The starting design was a 120-residue nanobody that the modelling could not place reliably on its target, a head vertex assembly chaperone from an unclassified Straboviridae phage (possibly just one domain of it).

Target sequence: MTDKISKDQEIIKQAMSNVIQEMLIMLPDNTSHLVYILSLDMTSKGLKVEFNTLSEDRRDELAVHVEKCIMAQLEEITPKPKGIKKWLKLF

Starting nanobody: EVQLVESGGGLVQAGGSLRLSCAASGFTGSVESTTWYRQAPGKEREWVAAIYSDGSTTYADSVKGRFTISRDNSKNTVYLQMNSLKPEDTAVYYCNVMEMEDPHGFTLYWGQGTQVTVSS

Here is the predicted structure of the unmutated complex.
Amino acid sequence: MTDKISKDQEIIKQAMSNVIQEMLIMLPDNTSHLVYILSLDMTSKGLKVEFNTLSEDRRDELAVHVEKCIMAQLEEITPKPKGIKKWLKLF
Amino acid sequence: EVQLVESGGGLVQAGGSLRLSCAASGFTGSVESTTWYRQAPGKEREWVAAIYSDGSTTYADSVKGRFTISRDNSKNTVYLQMNSLKPEDTAVYYCNVMEMEDPHGFTLYWGQGTQVTVSS
């Protein structure tokens, strides 16, 4: 069990290193906001994301979109046969 | 300590209903969203429905009109009412909670999932 969890976490960590860290996010009011991912860390409690933006007044709204972008990228770049299915279940 | 517990899954005939629960505790920051995802064997994880801190909700096109997400703040629980179930709704359903972290981010928490099986 611990060995299996470590293997799956390693797969996820490798995928996370390939996530694009500069994001231009368009919000529903058609404004665009630049976001920089400062860290992605898989903890025993969950996936911790830190990001920076000059649009601090929109941070909570941007966080929702940042999450969607990160999850989409992780799904796209994780090895397809089993990687996506496996890592999502480990949460 | 943060804990997420999904429940309410099971085996149901097509056309039937189930109500999933995501009970959450242990957050120290504000919760921005609770989202249900599902993943069927051999398929990519699919976003299903979300409820946000302002009470607004969104749904995937595939479940609009059949599924309703709601929140009971007194119990710190988010529900997914699933009606008119179809075999293609068969999947493990996961709840995901976004906790905002001052000042620089958020943490995503996932439950262990609850199995929903819809037989024809």

All structures and binding changes here were computed, not measured. Numbering runs sequentially along each chain, without an antibody scheme, and substitutions were always in the nanobody.

The first round changed Asn96 to Pro, Pro103 to Asp, Phe106 to Tyr and Tyr109 to Arg, all CDR3 residues without dependable contacts. The variant was predicted to lose affinity. It also lacked a reliable pose, so no contact explained the drop.

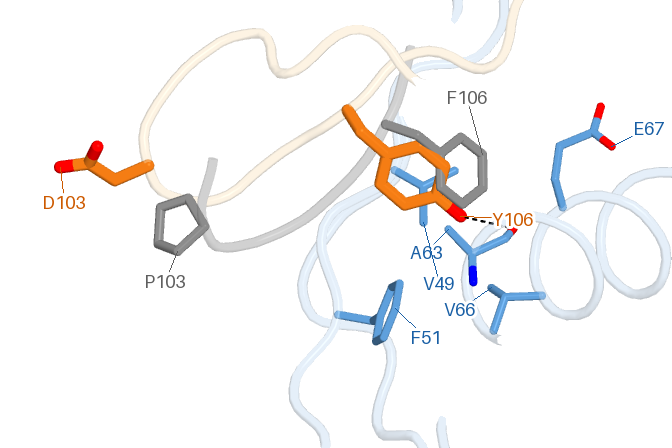
Phe106 to Tyr and Pro103 to Asp with target Val49, Phe51 and Ala63, showing old side chains in gray, new ones in orange and target residues in blue. Throughout, dashed lines are the polar contacts of just the one model drawn; a bond that most other predictions lack is treated as absent in the text.

Round two returned to the start and combined Phe106 to Tyr with Thr107 to Ser. In the model, the pair appeared to compromise binding. The nanobody's position stayed uncertain, as did the reason.

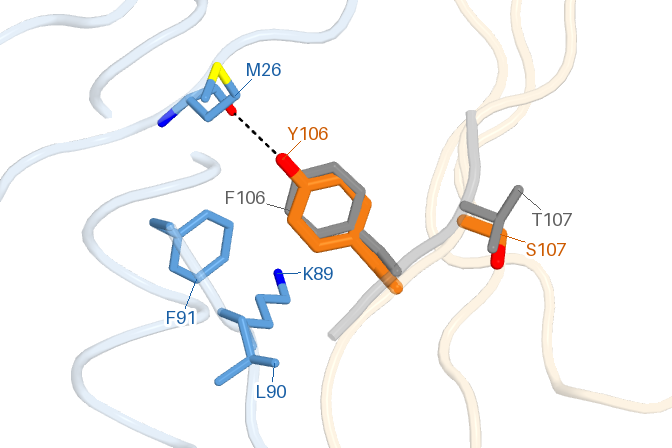
Phe106 to Tyr and Thr107 to Ser with target Met26, Lys89, Leu90 and Phe91, the old binder overlaid on the new pose.

Round three took Glu32 to Trp in CDR1 and His104 to Arg in CDR3, neither having a known partner. With these, the binder was predicted to bind less tightly. Again there was no trustworthy pose to interpret.

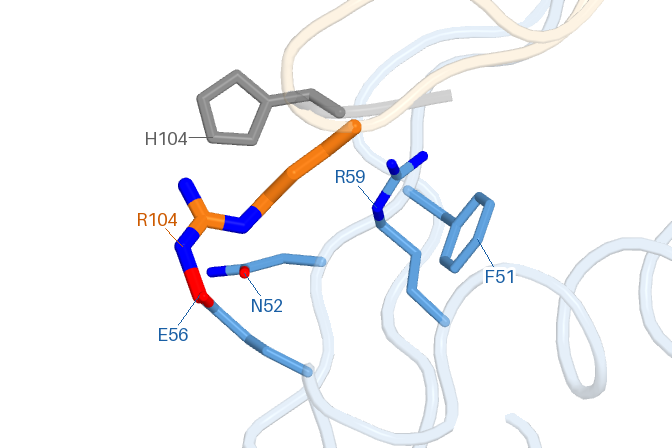
His104 to Arg with target Phe51, Asn52, Glu56 and Arg59.

Round four, still from the unplaced start, changed Tyr52 to Thr in CDR2 and Thr107 to Ile in CDR3. Predicted affinity was higher, and this became the best design so far. A credible pose emerged, with Ile107 against Gly46 and Lys48 of a target strand and Thr52 grazing Val64 on a target helix. Isoleucine favors strand geometry and may have steadied CDR3, though removing the bulky tyrosine could also have helped.

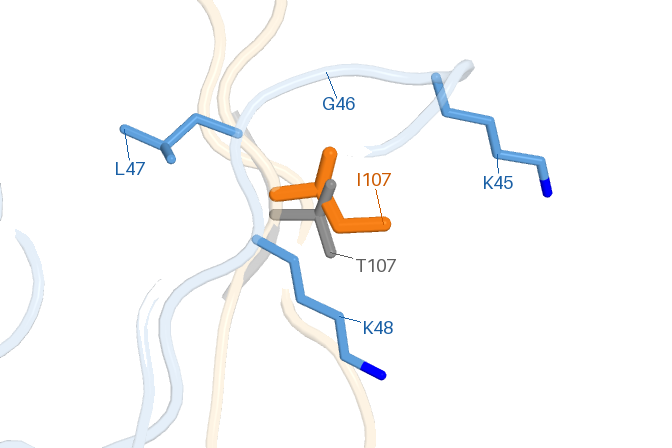
Thr107 to Ile with target Lys45, Gly46, Leu47 and Lys48.

Round five changed Glu32 to Leu and Leu108 to Phe. Glu32 had rested against the target's like-charged Asp60, while Leu108 shared a backbone hydrogen bond with target Leu47 and touched Glu67. Next to the best design so far, the variant was predicted to bind far worse. The pose was lost, perhaps because phenylalanine crowded the strand pairing, though Leu32 could not be cleared.

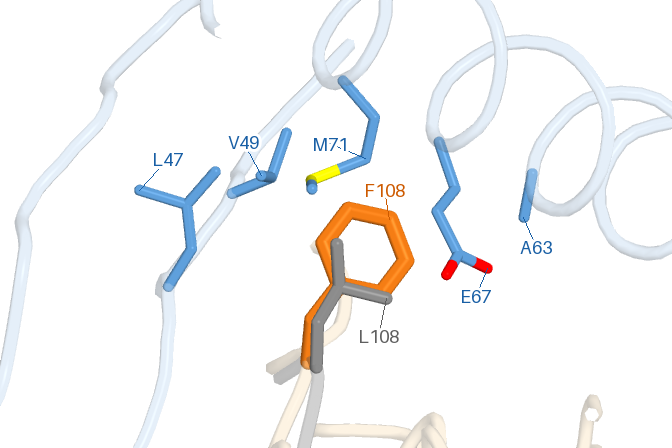
Leu108 to Phe with target Leu47, Val49, Glu67 and Met71.

Round six brought Ser33 to Asn in CDR1 and Met98 to Gln in CDR3. The serine had brushed target Val64 and Glu67, and the methionine lay against Ala63 and Glu67. The variant was predicted to gain a great deal of affinity, and both substitutions were kept. Asn33 hydrogen-bonded to the backbone of Asp60 and leaned on Val64, while Gln98 bonded to Glu67 and the backbone of Ala63. Amides can both donate and accept hydrogen bonds, which probably suited this partly polar helix face. The nanobody's Tyr37, Ala50 and Thr52 also settled against the helix, though some other packing was lost.

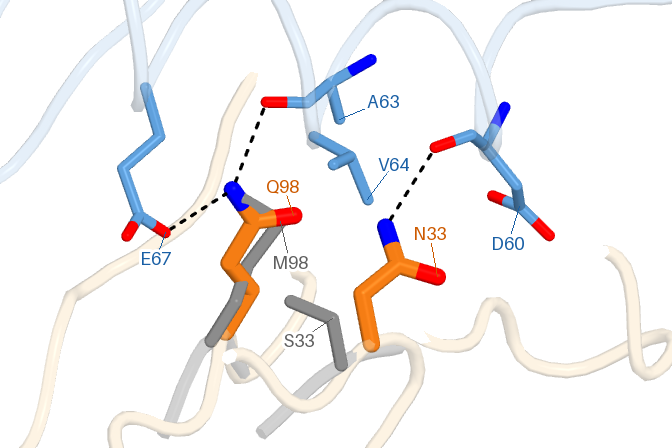
Met98 to Gln and Ser33 to Asn with target Asp60, Ala63, Val64 and Glu67.

Round seven changed Met100 to Asp and Gly105 to Ser in CDR3. Met100 had only skimmed target Asp60, and Gly105 had skimmed Val49 and Glu50. The pair appeared to boost predicted binding and was carried forward. Asp100 formed a salt bridge with Arg59, despite lying near Asp60. Ser105 rested on Glu50 and made a backbone hydrogen bond to Arg59. Charge pairing and a less flexible loop may both have contributed.

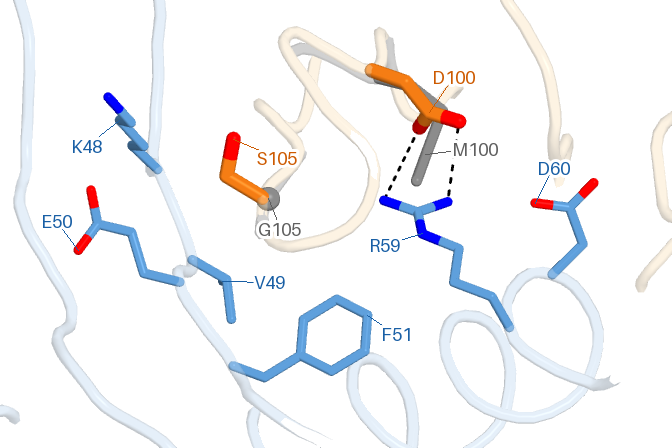
Gly105 to Ser and Met100 to Asp with target Val49, Glu50, Arg59 and Asp60.

Round eight combined Val31 to Pro, Glu32 to Pro, Asp102 to Thr and Pro103 to Arg. Val31 had no lasting contact, Glu32 sat near target Asp60, Asp102 grazed Arg59, and Pro103 bonded to Arg59 through its backbone. With these substitutions, the binder was predicted to bind more tightly, making it the best design so far. Arg103 kept that bond, lay along Arg59, and reached Glu56 with a salt bridge and a hydrogen bond to its backbone. Thr102 still only grazed Arg59, neither proline engaged the target, and Ser105 lost its bond to Arg59. The arginine's reach and the removal of an acid near Asp60 were both plausible causes.

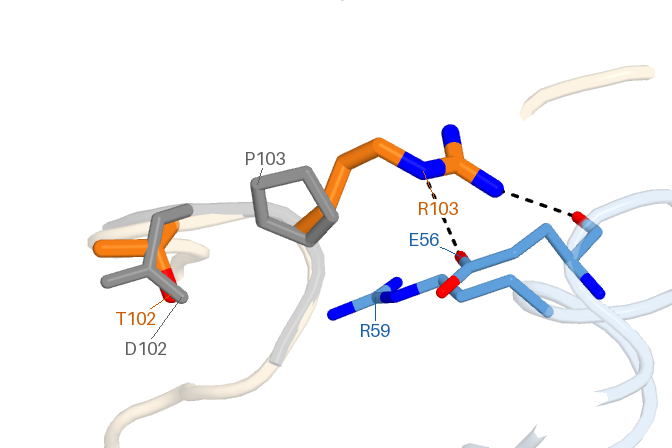
Pro103 to Arg and Asp102 to Thr with target Glu56 and Arg59.

Round nine tried Ser56 to Gly and Thr58 to Ile in CDR2. The serine had lightly touched target Glu61, and the threonine Pro28, Val64 and His65. Predicted affinity was similar, so neither was kept. Ile58 fitted against Val64 and His65, but Gly56 made no lasting contact and the nanobody's Thr52 lost its packing with Glu61, so small effects may have cancelled.

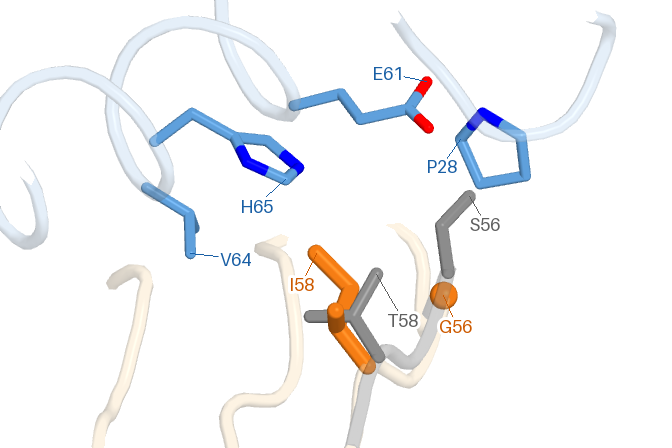
Thr58 to Ile and Ser56 to Gly with target Pro28, Glu61, Val64 and His65.

Round ten changed the lightly engaged Thr58 to Pro, and Leu108 to Val, where leucine paired with target Leu47 and touched Glu67. The variant was predicted to bind about as well as the best design so far, which stood. Pro58 had no steady partner, while Val108 preserved both of leucine's interactions. A smaller aliphatic side chain apparently sufficed there.

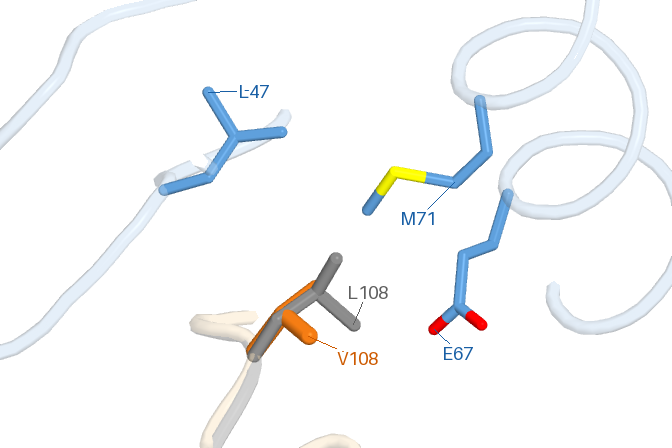
Leu108 to Val with target Leu47, Glu67 and Met71.

Round eleven combined Asp100 to Gln with Phe106 to Tyr. Asp100 held the salt bridge to target Arg59, and Phe106 paired with the backbone of Val49 while nestling among Val49, Phe51 and Ala63. The variant was predicted to lose much of its affinity. Gln100 merely brushed Arg59. Tyr106 kept the backbone bond but traded packing with Val49 for Arg59, and the nanobody's Arg103 and His104 lost hydrogen bonds to Glu56. The missing charge, a hydroxyl in a nonpolar site, or both could have been responsible.

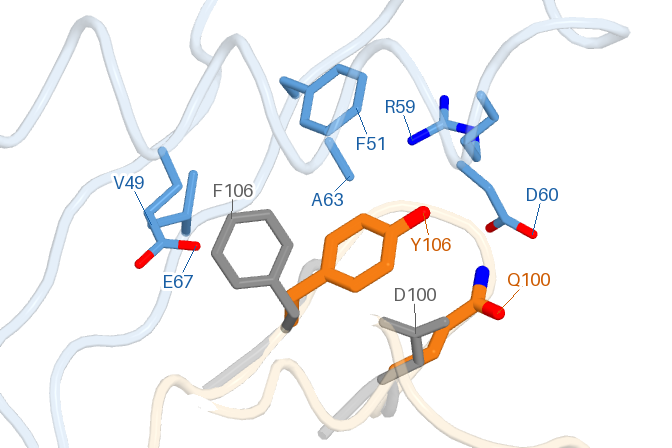
Phe106 to Tyr and Asp100 to Gln with target Val49, Phe51, Arg59 and Ala63.

Round twelve changed Asn33 to Gln, Ser53 to Arg, Ser56 to Arg and Glu101 to Leu. Asn33 had bonded to the backbone of target Asp60, the serines grazed Asp60 and Glu61, and Glu101 formed a salt bridge with Lys48. In the model, the set appeared neutral for binding and was left behind. Gln33 retained its hydrogen bond, and the arginines formed salt bridges with Asp60 and Glu61. Those gains may have been offset by Arg53 approaching target Arg59 and Leu101 giving up the bridge to Lys48.

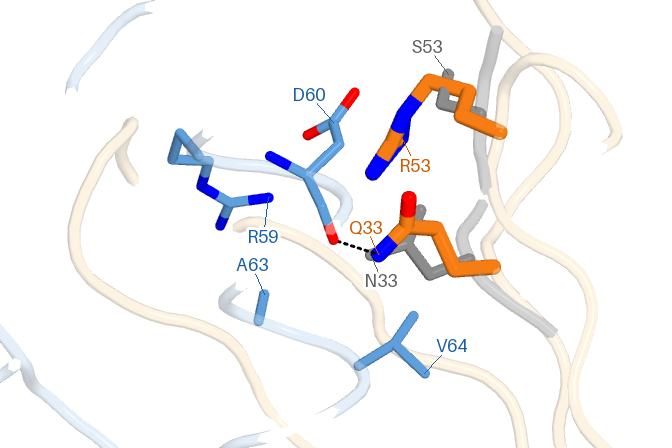
Asn33 to Gln and Ser53 to Arg with target Arg59, Asp60, Ala63 and Val64.

Round thirteen tried Ser53 to Tyr and His104 to Asp. Ser53 grazed target Asp60, while His104 paired with the backbone of Phe51 and hydrogen-bonded to Glu56. With this pair, the binder was predicted to bind less tightly. Tyr53 added little, and Asp104 kept the backbone pairing but lost the bond to Glu56. Placing an acid near that glutamate was a likely cost.

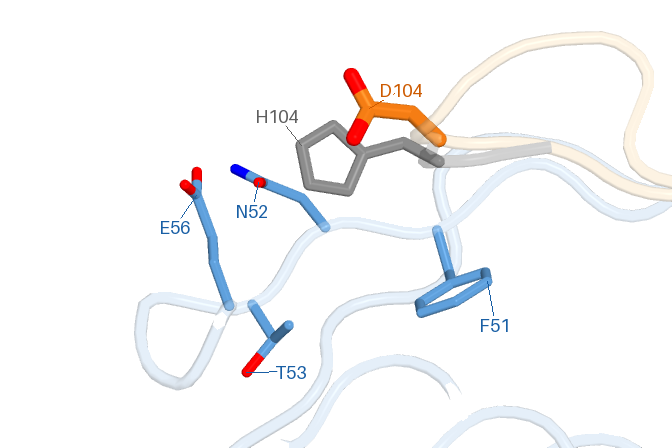
His104 to Asp with target Phe51, Asn52, Thr53 and Glu56.

Round fourteen changed Ser53 to Lys and Thr58 to Val, both at the fringe of the target helix. Predicted affinity was similar, and the best design so far stayed. Lys53 lay against target Asp60 but near Arg59, so attraction and repulsion may have balanced. Val58 only skimmed Val64 and His65.

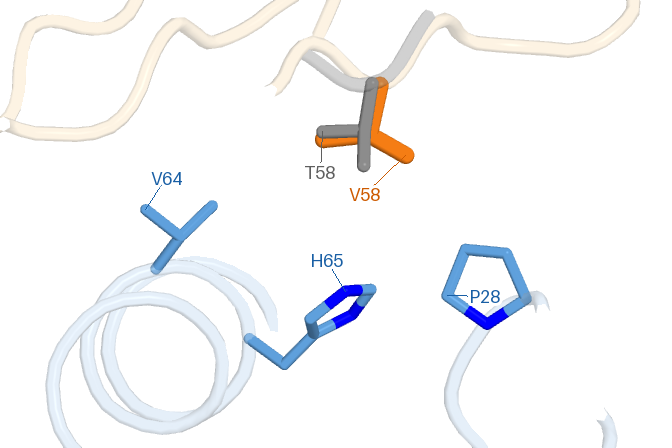
Thr58 to Val with target Pro28, Val64 and His65.

Round fifteen changed Arg103 to Tyr, Ser105 to Thr, Phe106 to His and Ile107 to Gly. The old residues ran along the target from Glu56 and Arg59, past Glu50 and Val49, to Lys45. Next to the best design so far, this variant was predicted to bind far worse. No reliable pose survived. Losing a salt bridge and nonpolar packing together probably undid the loop's hold, though no single substitution could be blamed.

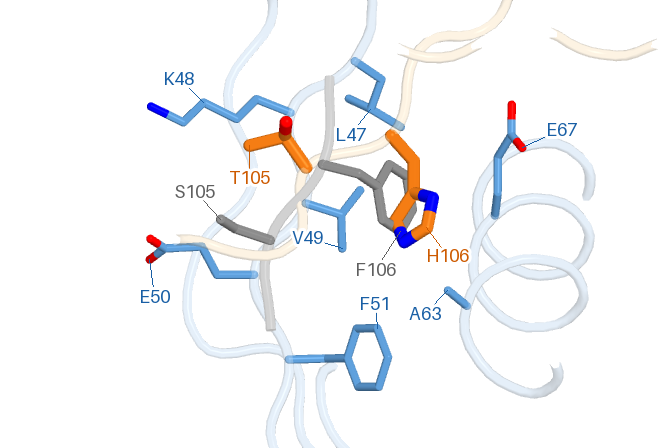
Phe106 to His and Ser105 to Thr with target Val49, Glu50, Phe51 and Ala63.

Round sixteen changed Thr58 to Tyr and His104 to Tyr. The threonine had grazed target Pro28, Val64 and His65, and the histidine bonded to Phe51 and Glu56. The variant was predicted to keep about the same affinity and was not adopted. Tyr58 met Pro28 and His65 and hydrogen-bonded to Glu61, while Tyr104 kept the backbone pairing and lay against Phe51 and Arg59. The added contact may only have compensated for losing both the histidine's bond and Arg103's salt bridge to Glu56.

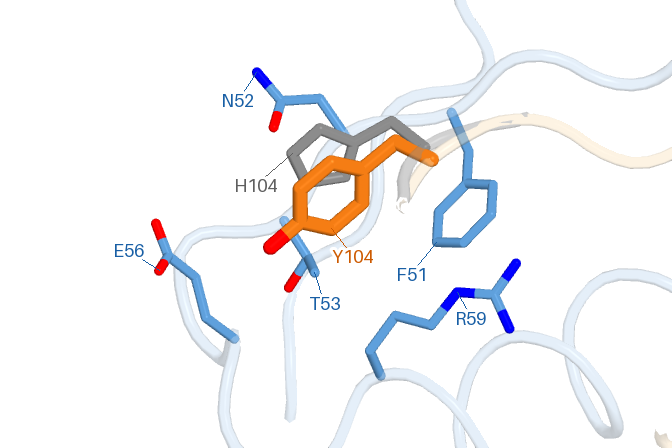
His104 to Tyr with target Phe51, Asn52, Glu56 and Arg59.

The best design overall was the one from round eight, which also carried the substitutions of rounds four, six and seven. It had a confidently modelled interface and was predicted to bind far better than the start.

Final nanobody: EVQLVESGGGLVQAGGSLRLSCAASGFTGSPPNTTWYRQAPGKEREWVAAITSDGSTTYADSVKGRFTISRDNSKNTVYLQMNSLKPEDTAVYYCNVQEDETRHSFILYWGQGTQVTVSS

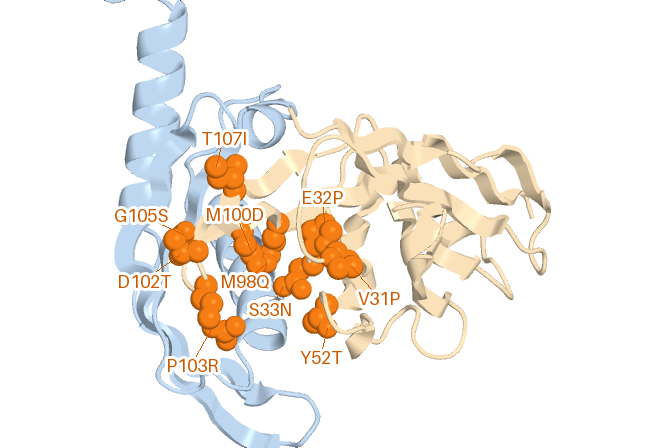
The whole final complex, with the target in pale blue, the nanobody in pale orange and side chains that differ from the start as orange spheres.

For this target, the predictions favored a CDR3 that lay alongside the exposed strand, with nanobody positions 104, 106 and 108 pairing with the backbone of target Phe51, Val49 and Leu47. They favored phenylalanine at 106, isoleucine at 107 and a modest aliphatic side chain at 108. On the target helix, they favored amides at nanobody positions 33 and 98, supported by Tyr37 and Asn96 bonding to target Glu67. Around that core, the preferred design matched charges, with its Asp100 meeting target Arg59 and its Arg103 meeting target Glu56.

Variants with a more polar ring at 106, a small residue at 107, phenylalanine at 108, an acid at 104 or glutamine in place of Asp100 all fared worse in the predictions. Those choices are worth avoiding, although none was tested alone. Extra contacts from nanobody positions 53, 56 and 58 brought no net predicted gain in the combinations tried.